# Swaps in a nanobody against a nucleotidyl transferase domain protein

The target, a polymerase nucleotidyl transferase domain-containing protein from the Parcubacteria group: MSEKEKTSQIIKETLIKNGADFVALFGSFARGNEKAGSDVDILVNFKKPISLFDHAGIEIDLENKTGRKVDLVTEKSLSKYMRPFIMNELVTLYEGR

The starting nanobody: QVQLQESGGGLVQPGGSLRLSCAASGFTVSDHTMSWVRQAPGEGREWVSSIRGNGGKTYYADSVKGRFTIARDNVKNTLYLLMDSLKSDDTAVYYCAKKATYEPGGEPQQYWGQGTQVTVSS

Here is the predicted structure of the unmutated complex.
């Protein structure tokens, strides 16, 4: 299993456990041009709102498990200026109920 | 084998309407994020709209918001783009895309159709 595959599976499993109903990658991991030390950029949706403390806790958990800096972006926080770029390059990890 | 076939393009006057269709085979449209992307002559591809697999949440580029509607018919396994209030700037080849989905043991791959031409001219 490749490092990208392992990283993606960790992200999917961790976020599902935390109540996510949609998980996708964007940025260099989605484009397939990530480098050693690249951040992992994640678009997520949670069925129920999560607190800022829970959000930060999830990011830290992901960083510990993947060994990479994680940028966890919720659909609620997605700016209209970023949206076209992010939506154009998404790679979906999970589309739950 | 994943296949996407767009149709419904044509010549229309400004202010007119069109409905684009994207017949899908080899996968279930409602299980995946689907998108419409367009390419005007001499331009790069421009994202237009997306619909999520679960829950059907929709997203639109600012340039089309309020004028275009993305939809799907799960019985026909077909994606639609309903275009109203068309402008000359909407002239482009429109492509249906299945966004890449990561599967264990495989490489993610995005699929495109052949495109359908929309021309808006007076």
């Amino acid at each position: 299993m490749s490092e990208k595959e392992k990283t993606s599976q960790i992200i999917k499993e961790t976020l599902i456990k935390n109540g996510a109903d949609f998980v996708a990658l964007f940025g260099s991991f989605a484009r397939g041009n990530e480098k050693a030390g690249s951040d992992v950029d994640i678009l997520v949706n949670f069925k129920k709102p999560i607190s800022l403390f829970d959000h930060a806790g999830i990011e830290i958990d992901l960083e510990n498990k993947t060994g990479r800096k994680v940028d966890l972006v919720t659909e609620k926080s997605l700016s209209k200026y970023m949206r076209p770029f992010i939506m154009n390059e998404l790679v979906t990890l999970y589309e739950g109920r | 084998q994943v296949q996407l076939q767009e149709s419904g393009g044509g010549l229309v006057q400004p202010g007119g309407s069109l409905r684009l269709s994207c017949a899908a085979s080899g996968f279930t449209v409602s299980d995946h994020t689907m998108s419409w992307v367009r390419q005007a002559p001499g331009e790069g591809r421009e994202w237009v709209s997306s619909i999520r697999g679960n829950g059907g949440k929709t997203y639109y580029a600012d340039s089309v918001k309020g004028r275009f509607t993305i939809a799907r018919d799960n019985v026909k396994n077909t994606l639609y783009l309903l275009m109203d209030s068309l402008k000359s700037d909407d002239t482009a080849v429109y492509y249906c895309a299945k966004k890449a989905t990561y599967e264990p043991g495989g490489e993610p791959q995005q699929y495109w159709g052949q495109g359908t031409q929309v021309t808006v001219s007076s």

The target site spans strands (including Phe22, Val91, Thr92 and Glu95), helices (Glu5, Glu75, Arg83, Met87, Asn88) and loops (Leu78, Lys80, Leu90, Arg97). Numbering is sequential along each chain.

All structures and outcomes here are computed, and none is confirmed by experiment. Each candidate is compared with the baseline, the best design so far.

## p.Ala100Pro

What does proline do in the binder's CDR3 loop? It ranks far better and becomes the baseline. The starting design has no reliable placement, whereas Pro100 rests against target Val91 and forms a backbone hydrogen bond with Thr92. Proline's ring may hold the loop in shape for this strand.

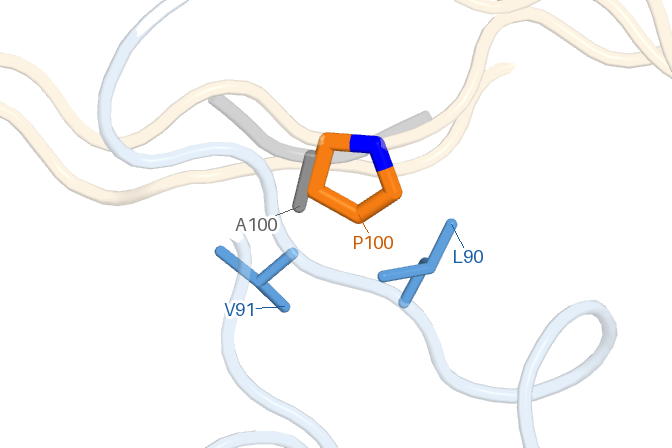
The p.Ala100Pro swap, old side chain gray and new orange, with target Leu90 and Val91 in blue. Dashes in these pictures mark polar contacts in a single prediction; a bond that most other predictions lack is treated as absent in the text.

## p.Lys99Leu

Can leucine replace the neighbouring CDR3 lysine? The candidate ranks worse and is dropped. Lys99 hydrogen-bonds to the backbone of target Asn88, while leucine lies against Leu90 instead. Binder Tyr59 also loses target Met87. These losses may outweigh the hydrogen bonds gained elsewhere.

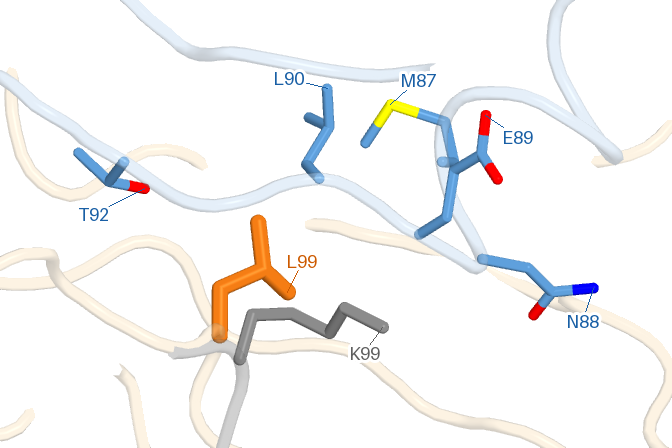
The p.Lys99Leu swap with target Met87, Asn88 and Leu90.

## p.Arg52Trp/p.Asn54Tyr

How do two aromatics fare in CDR2? They rank far lower, so the baseline stands. Arg52 had contacted target Phe22 and formed a salt bridge with Glu75, while Asn54 hydrogen-bonded to target Asp21 and Glu95. Now the binder cannot be confidently placed. Bulk or lost polar pairing at either position could be responsible.

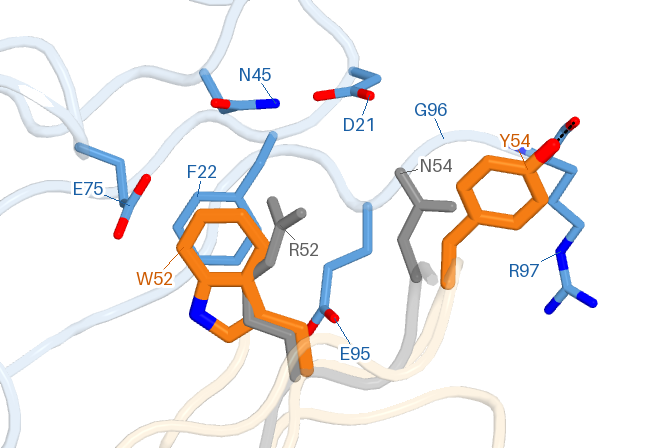
The p.Arg52Trp/p.Asn54Tyr pair with target Asp21, Phe22, Glu75 and Glu95.

## p.Tyr102Ala/p.Gln110Thr

What if two CDR3 side chains shrink? The pair ranks better and is carried forward. Ala102 gives up tyrosine's contacts with target Glu5, Ser8 and Leu93 but keeps the backbone bond to Thr92. Position 110 has no lasting contact either way. New interactions, including a salt bridge from binder Arg52 to target Glu95, may explain the gain, which neither swap can claim alone.

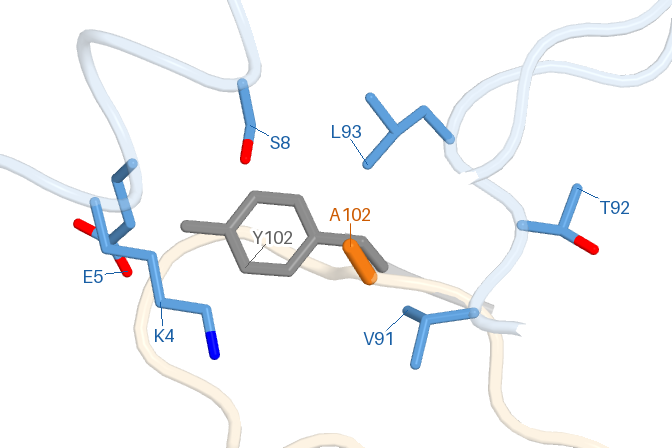
The p.Tyr102Ala swap with target Glu5, Ser8, Thr92 and Leu93.

## p.Asp31Tyr

Does tyrosine suit this CDR1 position? It is predicted to be very harmful and is discarded. Asp31 forms a salt bridge with target Arg97, whereas the uncharged tyrosine finds no steady partner. Losing that charge pair plausibly contributes.

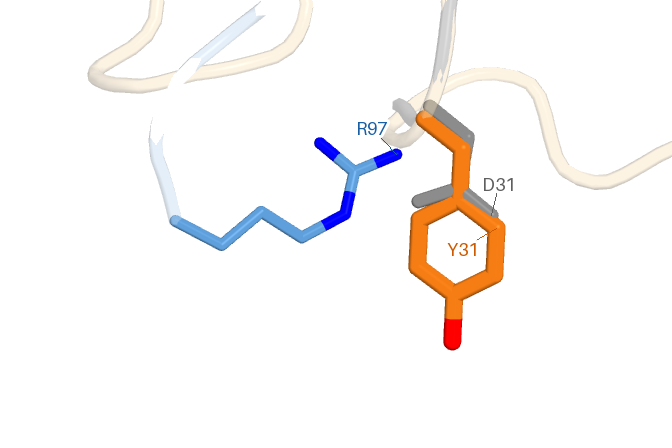
The p.Asp31Tyr swap with target Arg97.

## p.Lys57Arg/p.Ala102Tyr

What happens when CDR2 gains an arginine and CDR3 regains its tyrosine? This candidate ranks higher and takes over as baseline. Lys57 lay against target Glu75, and Arg57 adds a salt bridge, its guanidinium being well suited to a carboxylate. Tyr102 recovers target Glu5 and Leu93 while keeping its backbone bond. Either swap, or both, may help.

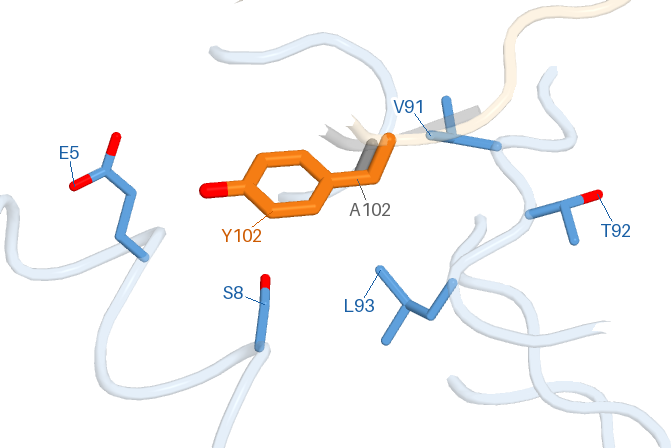
The p.Ala102Tyr swap with target Glu5, Thr92 and Leu93.

## p.Lys99His

Will histidine serve at CDR3 position 99? It ranks lower, so lysine stays. Histidine touches target Asn88, but its hydrogen bond goes to the backbone of Met87 instead. Lysine's longer reach may better suit the Asn88 backbone.

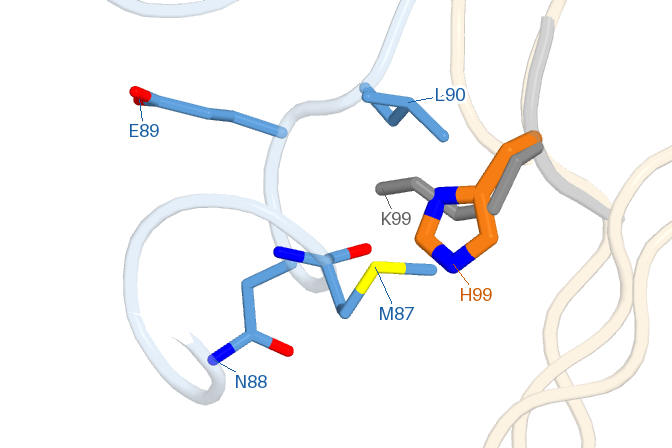
The p.Lys99His swap with target Met87 and Asn88.

## p.Lys99Leu/p.Gly106Val

How does Leu99 fare alongside a valine further along CDR3? The pair ranks about level with the baseline and is not adopted. Leucine again trades the bond to target Asn88 for contact with Leu90, and position 106 has no steady contact before or after. Valine might offset a cost of leucine, but the baseline has also changed since leucine was tried alone.

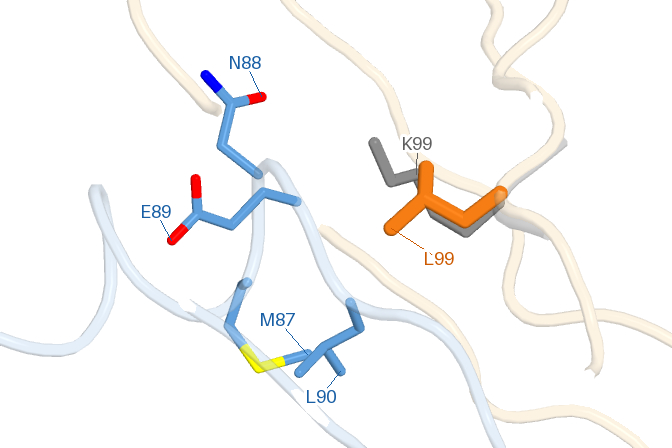
The p.Lys99Leu swap with target Asn88 and Leu90.

## p.Asn54His

What does histidine do at CDR2 position 54? It is predicted to be harmless but no improvement, and Asn54 remains. Histidine keeps the contacts with target Glu95, Gly96 and Arg97 but loses asparagine's hydrogen bonds to the latter two backbones, suggesting that those bonds matter little.

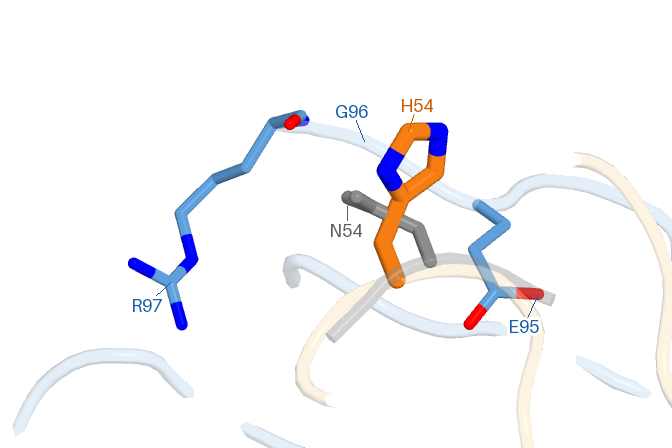
The p.Asn54His swap with target Glu95, Gly96 and Arg97.

## p.Gly105Lys

Can a CDR3 glycine become lysine? The ranking hardly moves, and the baseline is unchanged. Gly105 hydrogen-bonds through its backbone to target Glu5, which lysine only grazes despite their opposite charges. That bond appears dispensable.

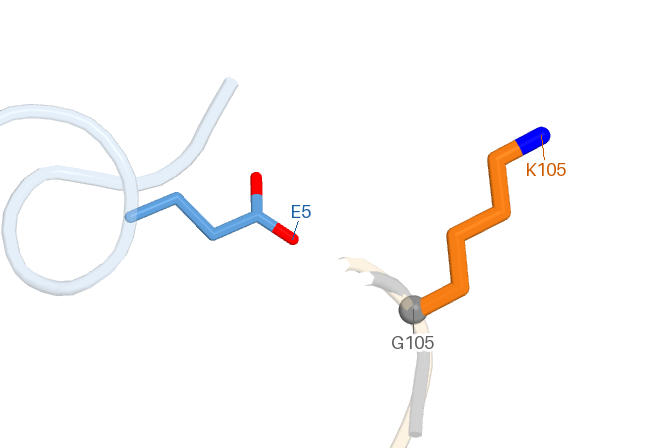
The p.Gly105Lys swap with target Glu5.

## p.Ser50Tyr

What follows from enlarging a CDR2 serine? The candidate ranks far worse and is set aside. Ser50 just brushes target Met87, and with tyrosine the binder has no dependable placement. There may be too little room here for a ring.

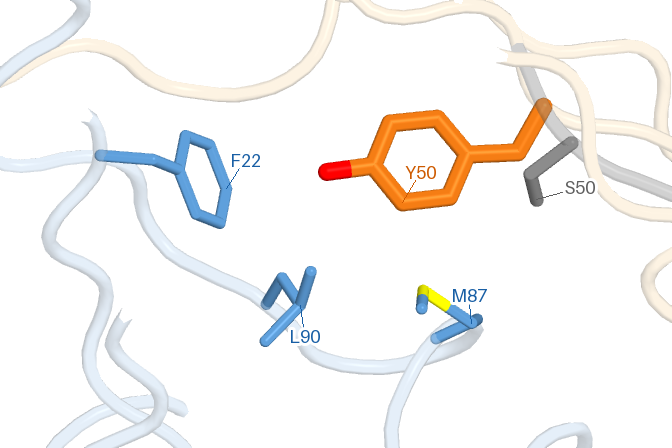
The p.Ser50Tyr swap with target Phe22, Met87 and Leu90.

## p.Tyr59Val/p.Tyr102Arg

Can valine and arginine replace tyrosines in CDR2 and CDR3? Together they are predicted to be very harmful, and neither is kept. No convincing complex emerges. Tyr59 had hydrogen-bonded to target Glu75 and covered Leu78, Arg83 and Met87, a span too wide for valine. Arg102 puts a charge where a ring met target Leu93. The earlier tolerance of Ala102 points toward position 59, but does not clear arginine.

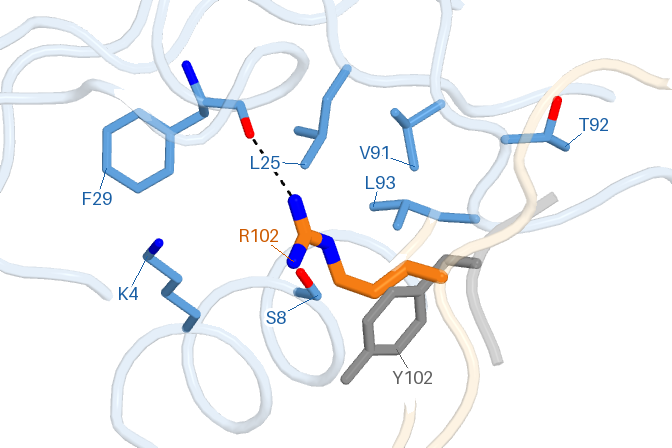
The p.Tyr102Arg swap with target Ser8, Thr92 and Leu93.

## p.Gly53Arg

How does arginine compare with a CDR2 glycine? It ranks far lower, so glycine stays. Gly53 lightly touches target Glu95, yet adding a positive charge leaves the binder's position uncertain. The loop may need glycine's small size or unusual backbone angles.

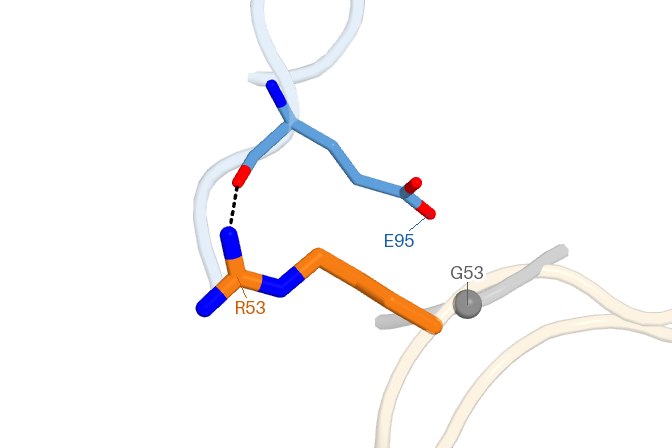
The p.Gly53Arg swap with target Glu95.

## p.Asn54Gln/p.Gly106Val

What about a longer amide in CDR2 with valine in CDR3? The combination ranks better and becomes the baseline. Gln54 retains only the contact with target Arg97, shedding asparagine's hydrogen bonds, and position 106 still has no steady partner. The contacts do not explain the gain, and neither swap is tested alone.

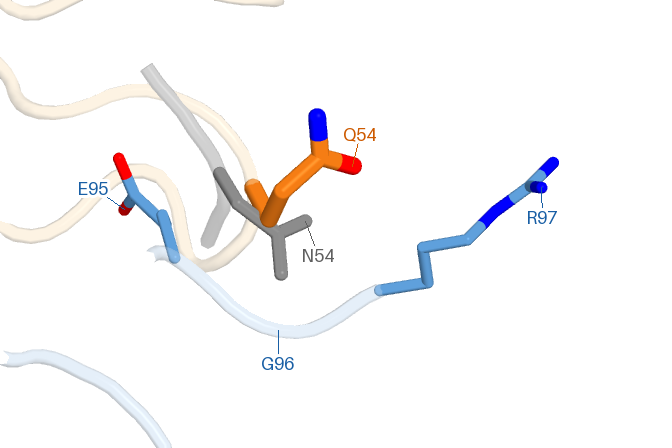
The p.Asn54Gln swap with target Glu95, Gly96 and Arg97.

## p.Pro100Tyr/p.Glu107Tyr

How do two more tyrosines affect CDR3? The candidate ranks far worse and is dropped. Pro100 had engaged target Val91 and Thr92, Glu107 had no stable contact, and now no reliable complex is predicted. Losing proline is the likelier cause, given its earlier effect alone, though Tyr107 may contribute.

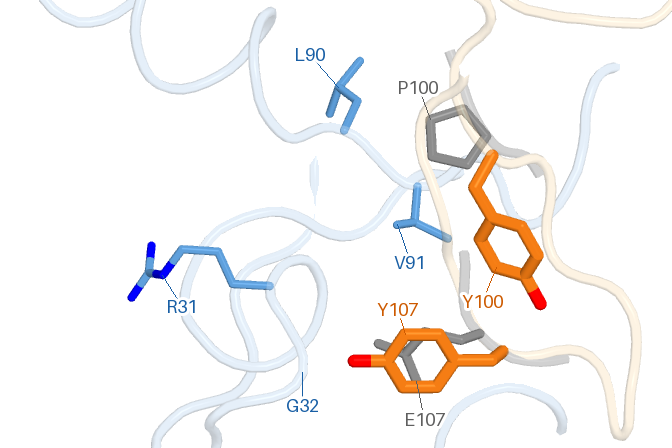
The p.Pro100Tyr/p.Glu107Tyr pair with target Arg31, Gly32, Leu90 and Val91.

## p.Arg52Phe/p.Lys99Pro

What if positive residues in CDR2 and CDR3 turn nonpolar? The pair ranks about the same and is not carried forward. Phe52 loses the salt bridges to target Glu75 and Glu95 but nestles among Phe22, Leu43, Glu75, Met87 and Leu90. Pro99 loses the bond to target Asn88 and only skims Leu90. Hydrophobic packing may compensate, along with new polar contacts such as a salt bridge from binder Arg57 to target Asp21.

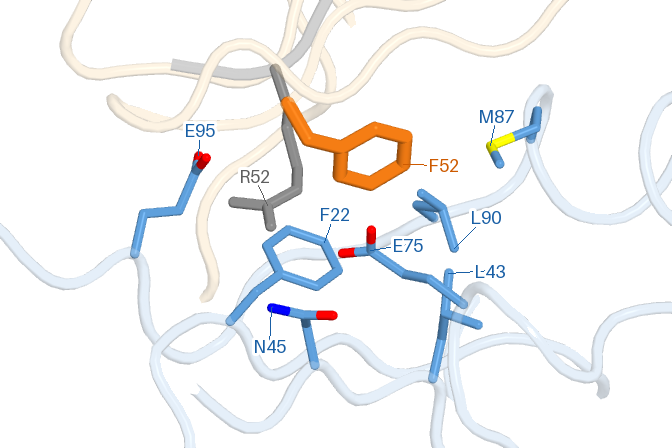
The p.Arg52Phe swap with target Phe22, Leu43, Glu75, Met87 and Leu90.

## p.Asn54Gln/p.Lys57Arg/p.Ala100Pro/p.Gly106Val/p.Gln110Thr

The best design carries these swaps, ranks far better than the start and has a confidently predicted interface.

Its sequence: QVQLQESGGGLVQPGGSLRLSCAASGFTVSDHTMSWVRQAPGEGREWVSSIRGQGGRTYYADSVKGRFTIARDNVKNTLYLLMDSLKSDDTAVYYCAKKPTYEPGVEPQTYWGQGTQVTVSS

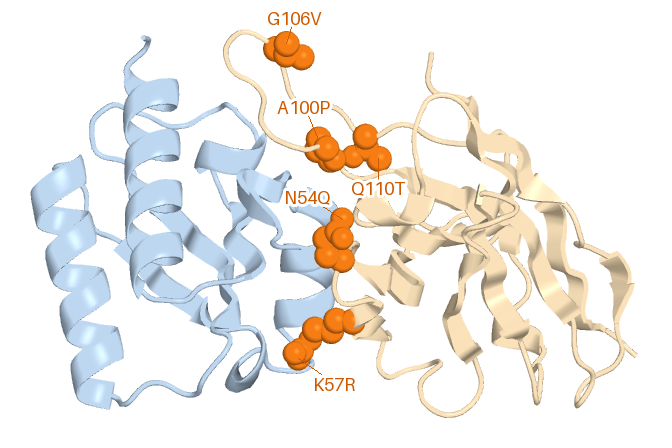
The whole final complex, target pale blue and binder pale orange, with side chains that differ from the start as orange spheres.

In CDR3, the predictions favor proline at 100, set against target Val91, with the backbones of binder residues 100 and 102 hydrogen-bonded to target Thr92. Tyr102 adds packing, though alanine is tolerated in one pairing. Lysine is preferred at 99, where replacements draw level only alongside another swap.

In CDR2, they favor arginines at 52 and 57 facing target Glu75, and a tyrosine at 59 spanning target Glu75, Leu78, Arg83 and Met87. Phenylalanine at 52 is a hydrophobic alternative, seen only with Pro99, and position 54 accepts several polar side chains. The framework contributes too, although no swap tests it: binder Trp47 lies against target Arg83, Pro84 and Met87, and binder Asp62 pairs with target Lys80.

The predictions disfavor bulky residues at binder positions 50 and 53 and tyrosine in place of Asp31. They also weigh against large aromatics at 52 and 54 together, and against the paired swaps that remove Tyr59 or Pro100.